# Side-chain replacements in a minibinder against the trigger factor FKBP-type domain

A tyrosine on a loop, beside a histidine and close to a cluster of phenylalanines, is the landmark of this site. The target is the FKBP-type prolyl isomerase domain of trigger factor from *Neisseria meningitidis* serogroup B, and the binder is a helical protein of 75 residues.

Target sequence: GDRVIIDFEGKIDGEPFAGGASKNYAFVLGASQMLPEFEAGVVGMKAGESKDVTVNFPEDYHGKDVAGKTAVFTITLNNVSEATLP

Starting binder: SNYSWMNPEQRKAFKEVLELLEEYKEEFKKASPEELKKVTDKFLEDLKKQSAPAYTLVFMPSPILMKEIEKVRNQ

All structures are modelled, and every reported effect comes from a computed assessment of the interface rather than a measurement.

The landmark tyrosine is target Y61. In the starting model, binder F59 hydrogen bonds to it through the backbone, while binder M60 rests among target F8, F38 and F73. Near the binder's N terminus, W5, N7 and Q10 meet the target strand running from N24 to V28. Each variant is compared with its parent, the best design up to that point.

## 1. Positions 7 and 60

The binder changes from N to Y at position 7 and from M to I at position 60, and predicted binding is reduced. N7, in the N-terminal loop, hydrogen bonds to the backbone of target N24, whereas the tyrosine finds no stable partner. I60, in helix 3, retains the phenylalanine cluster and adds target F57 and a backbone hydrogen bond to target Y61, but binder T56 leaves target Y25. Either the lost bond or the branched shape of isoleucine could be responsible.

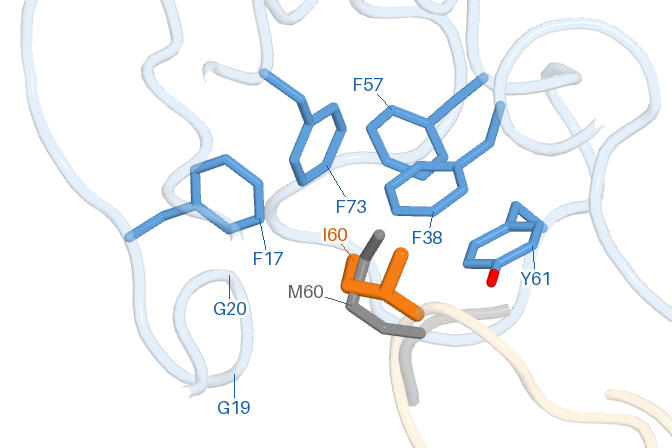
M to I at position 60, with the old side chain in gray, the new one in orange, and target residues including F38, F57, Y61 and F73 in blue. In every panel, a dashed line is a polar contact in that particular model; only those that persist from model to model count as bonds in the text.

## 2. Position 61

With P to N at position 61, predicted affinity rises sharply. The proline, in the loop after helix 3, only grazes target M34. Asparagine lies against target Q33 and hydrogen bonds to it, and binder S62 gains contact with target Y61. Unlike proline, asparagine offers a polar side chain and a backbone NH, and it probably frees the loop to settle against the target. This variant becomes the parent.

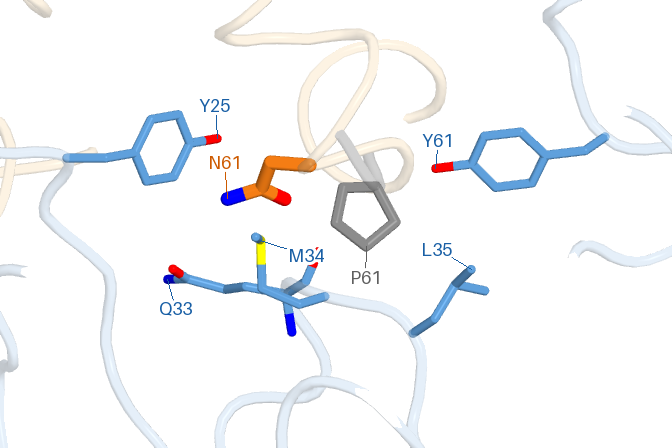
P to N at position 61, shown with target Y25, Q33, M34, L35 and Y61.

## 3. Position 15

Replacement of K to E at position 15 leaves predicted binding essentially unchanged. Neither side chain at this helix 1 position holds a contact with the target, which likely explains why the charge reversal is tolerated. Contacts shift at binder L57, F59 and N61 without net effect, and the parent is kept.

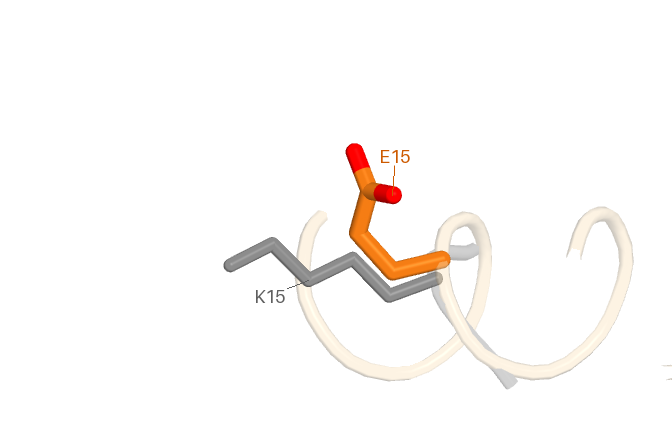
K to E at position 15, with no target residue near enough to be drawn.

## 4. Position 55

Y to S at position 55 is computed to be unfavorable. The tyrosine, in helix 3, covers target A18 and G19, small loop residues that leave room for a broad ring. Serine maintains neither contact, presumably because it is too short. At target Y25, a hydrogen bond from the backbone of binder L57 gives way to one from N61.

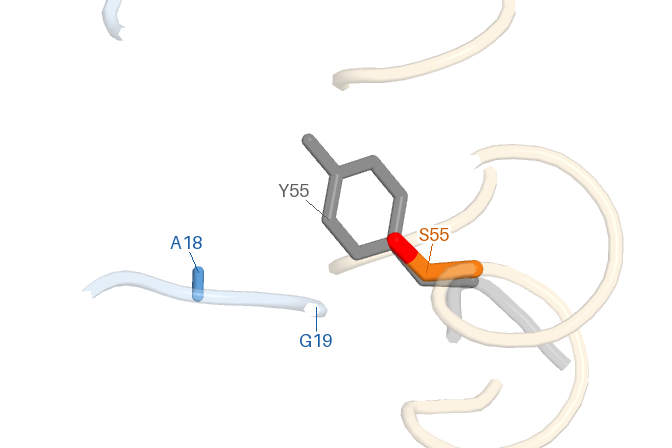
Y to S at position 55, beside target A18 and G19.

## 5. Positions 5 and 61

Combining W to L at position 5 with N to Y at position 61 greatly reduces predicted binding. W5 spreads across target R3, A26, F27, V28 and Q33. Leucine keeps the backbone hydrogen bond to R3, but its smaller side chain reaches only target V28 and L85. The new tyrosine leans on target S32 and Q33 without the asparagine's hydrogen bond. Both losses are plausible causes, and this variant cannot separate them.

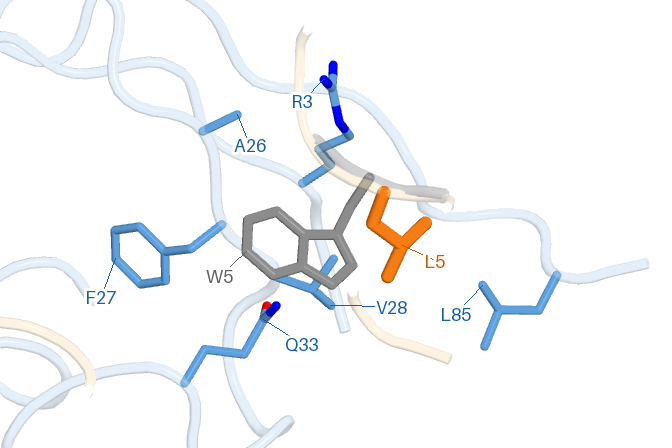
W to L at position 5, with target R3, A26, F27, V28, Q33 and L85.

## 6. Positions 59 and 63

For F to M at position 59 together with P to G at position 63, predicted affinity stays about level. Methionine gives up the ring's contacts with target F17, G19 and Y61, yet preserves the backbone hydrogen bond to Y61 and touches target G63 and V66. The glycine loses the proline's contact with target Q33. Neither ring appears essential, although opposing effects could cancel. The parent is retained.

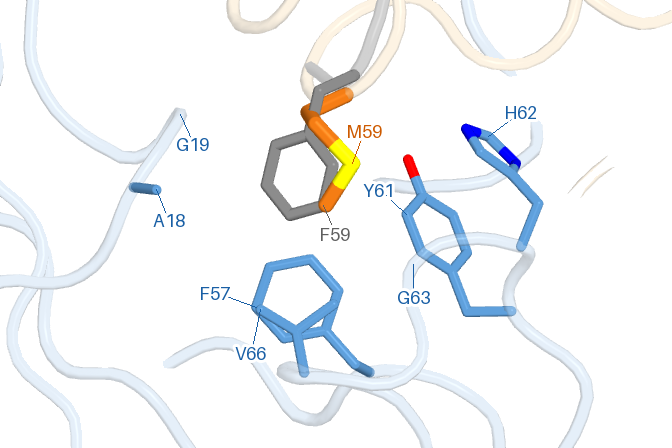
F to M at position 59, near target G19, Y61, G63 and V66.

## 7. Positions 6 and 57

The replacements M to E at position 6 and L to I at position 57 are computed to be strongly unfavorable. E6 forms a salt bridge with target R3, which the methionine scarcely reaches. However, neighboring binder W5 loses its backbone hydrogen bond to R3 and its hold on target A26 and F27. In helix 3, I57 lacks the leucine's backbone hydrogen bond to target Y25. That bond also vanishes in variants 3 and 6 without penalty, so disturbance of W5 is the likelier explanation.

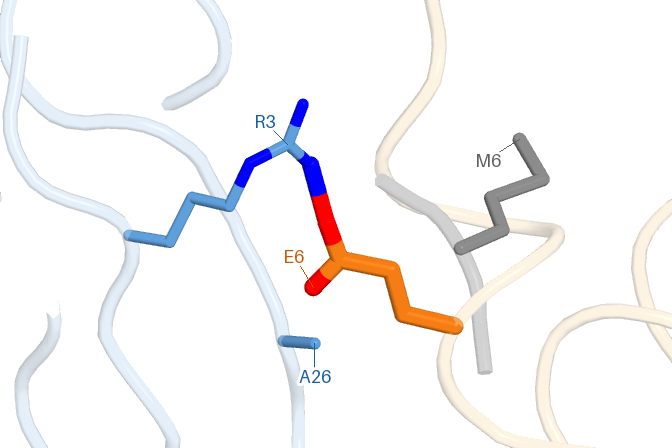
M to E at position 6, next to target R3 and A26.

## 8. Positions 56 and 59

Predicted affinity falls with T to I at position 56 and F to W at position 59. Locally, both helix 3 residues gain: I56 reaches target Y25, while W59 adds target F57 and a hydrogen bond to the backbone of target G19. Elsewhere, binder K48 and Y55 leave target A18, and S62 leaves target Y61. The added bulk may push neighboring residues off the surface.

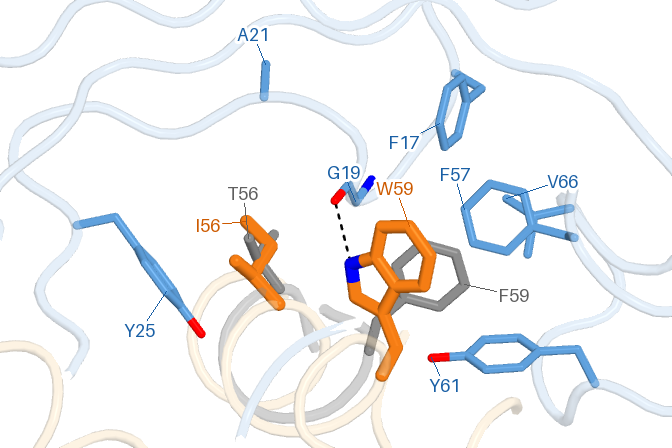
F to W at position 59 and T to I at position 56, with target F17, G19, Y25, F57 and Y61.

## 9. Positions 59 and 66

When F to I at position 59 accompanies M to I at position 66, predicted binding is improved. I59 keeps only the backbone hydrogen bond to target Y61, and I66, in helix 4, loses the methionine's contact with target H62. Binder T56 now reaches target F8, perhaps because helix 3 sits differently, but the contacts do not clearly explain the gain. Both replacements are carried forward.

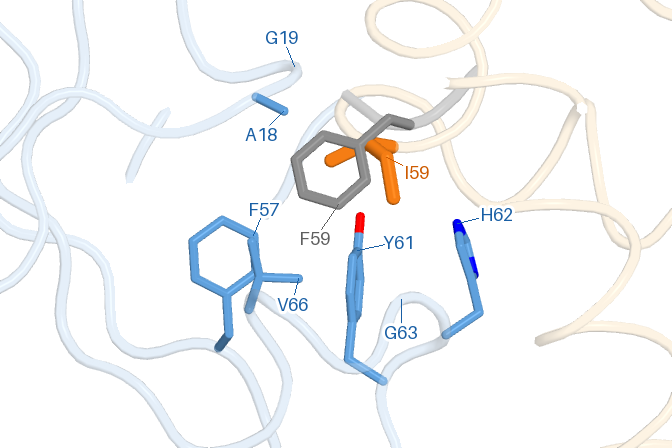
F to I at position 59, shown with target G19, F57, Y61, H62 and V66.

## 10. Positions 10 and 37

A steep fall in predicted affinity follows Q to I at position 10 and K to L at position 37. Q10, in helix 1, hydrogen bonds to the backbone of target A26. Isoleucine lies against target Y25 and A26, but its side chain cannot form that bond. In helix 2, leucine loses only the lysine's marginal contact with target Y61. Leaving the strand's backbone without its polar partner is the more probable cause, though it is not tested alone.

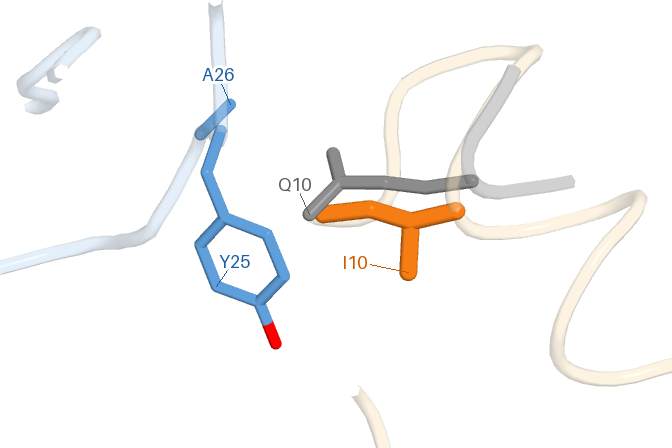
Q to I at position 10, against target Y25 and A26.

## 11. Positions 15 and 64

K to E at position 15, now paired with I to V at position 64, is computed to be about neutral. Neither position engages the target steadily before or after, so trimming this helix 4 side chain apparently costs little. Contacts rearrange around target Y25 and Q33, and the parent stands.

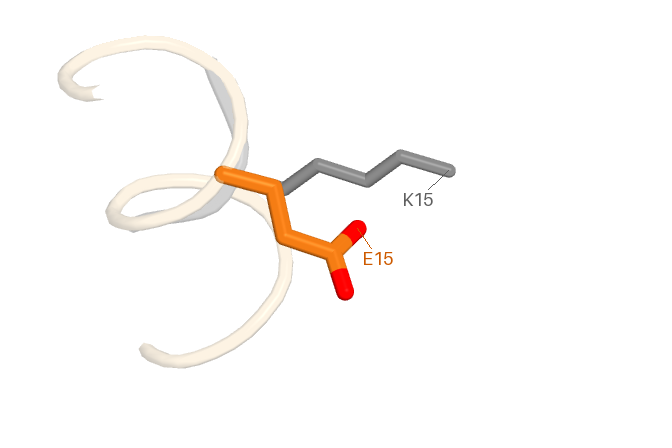
K to E at position 15, which lies too far from the target for any of its residues to appear.

## 12. Position 48

Predicted binding is largely unchanged by K to E at position 48. Both side chains extend from helix 2 to target A18, but the lysine's salt bridge with target D65 becomes a pairing of like charges. Binder E45 meanwhile ceases to sit near D65, which may offset the repulsion. The salt bridge seems dispensable in this parent, which is kept.

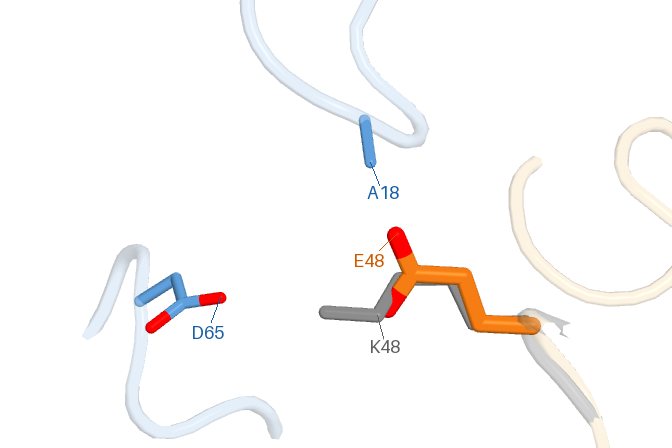
K to E at position 48, with target A18 and D65.

## 13. Positions 48 and 60

K to E at position 48 combined with M to F at position 60 lowers predicted affinity severely. E48 again faces the like charge of target D65. F60 meets the same target residues as methionine (F8, M34, F38 and F73), while binder L57 leaves target Y25. Since E48 alone is neutral, suspicion falls on the phenylalanine or on the combination.

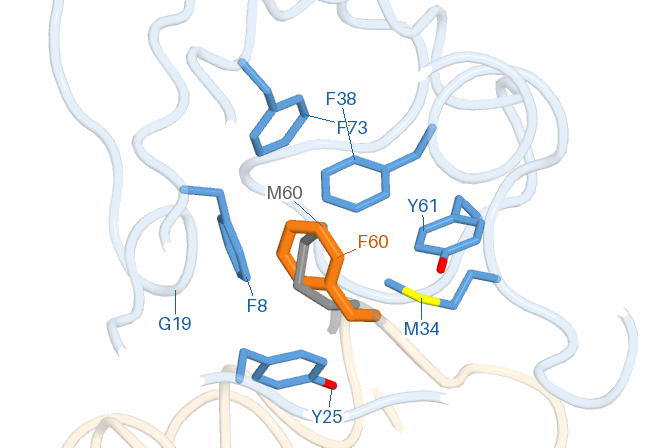
M to F at position 60, among target F8, M34, F38 and F73.

## 14. Position 60

On its own, M to F at position 60 is computed to be unfavorable, though less so than with E48. The ring keeps the methionine's partners, and binder T56 and N61 gain hydrogen bonds, but L57 slips from target Y25 and N61 from target Q33. A flexible, unbranched methionine probably fits this pocket better than a rigid ring, a reading also compatible with the isoleucine of variant 1.

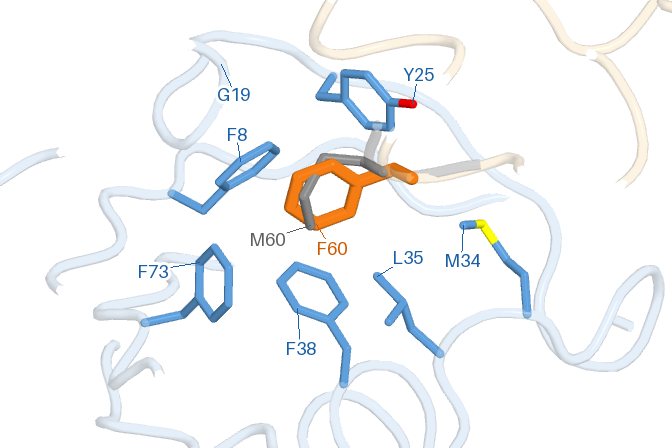
M to F at position 60 as a single replacement, with target F8, M34, L35, F38 and F73.

## 15. Positions 44 and 63

With L to N at position 44 and P to E at position 63, predicted affinity rises. In helix 2, the leucine's nonpolar contact with target H62 becomes a hydrogen bond to that residue's backbone. E63 rests against target Q33, which the proline only brushes in this parent. Binder M60 shifts from target M34 to L35, forming a hydrogen bond between the backbones, and W5 moves from target Q33 to S32. Better pairing with the target backbone may underlie the gain, but neither replacement can be credited alone. Both enter the parent.

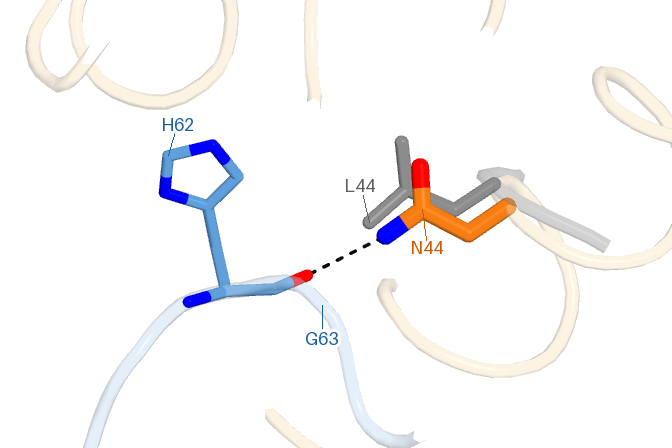
L to N at position 44, beside target H62 and G63.

## 16. Positions 60 and 61

Predicted binding is markedly reduced by M to F at position 60 with N to T at position 61. F60 stays in the pocket but loses the backbone hydrogen bond with target L35. In this parent, N61 bonds to the backbone of target S32 and, through its own backbone, to target Y61 and H62. Threonine retains none of these bonds, and binder I66 loses a contact it had made with H62. The broken network likely compounds the cost of phenylalanine seen earlier.

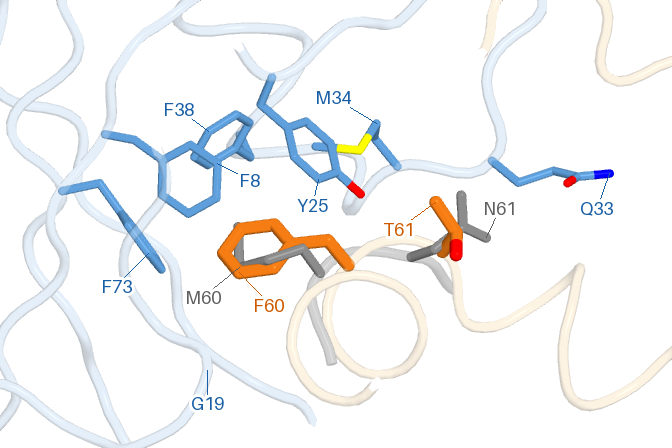
M to F at position 60 and N to T at position 61, with target F8, Y25, Q33, M34, F38 and F73.

## What the target favors

Variant 15 is the best design overall, with a confidently modelled interface and predicted binding far above that of the start. It carries N44, I59, N61, E63 and I66.

Final binder: SNYSWMNPEQRKAFKEVLELLEEYKEEFKKASPEELKKVTDKFNEDLKKQSAPAYTLVIMNSEILIKEIEKVRNQ

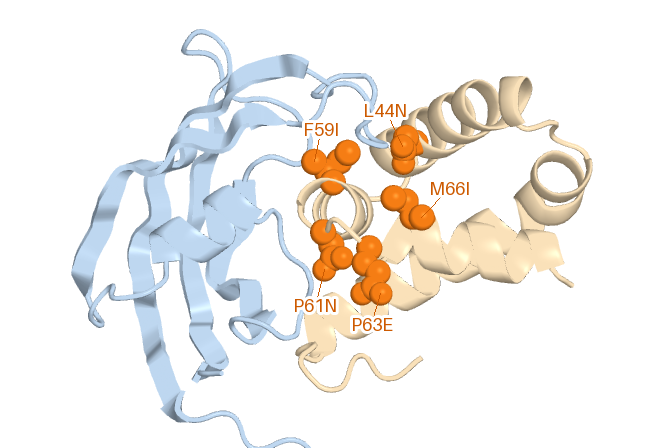
The final complex, with the target in pale blue, the binder in pale orange, and side chains that differ from the start as orange spheres.

The predictions favor methionine at binder position 60 for the pocket of target F8, F38 and F73, asparagine at 61 for hydrogen bonding near target S32 and Q33, and a broad side chain such as tyrosine at 55 over target A18 and G19. Single replacements support each of these preferences.

Paired replacements suggest retaining tryptophan at 5 across target A26 to V28, and amides at 7 and 10 to bond with that strand's backbone. They also favor N44 with E63, and I59 with I66. At position 59, the backbone hydrogen bond to target Y61 persists in every form tried, and an aromatic ring appears unnecessary. Positions 15 and 64 tolerate the changes tested, as does 48 when changed alone.

The predictions argue against phenylalanine at 60, proline at 61 and serine at 55. More tentatively, they disfavor added bulk at 56 and 59 together, nonpolar substitutes for the backbone-bonding amides, and a salt bridge to target R3 gained at the expense of binder W5.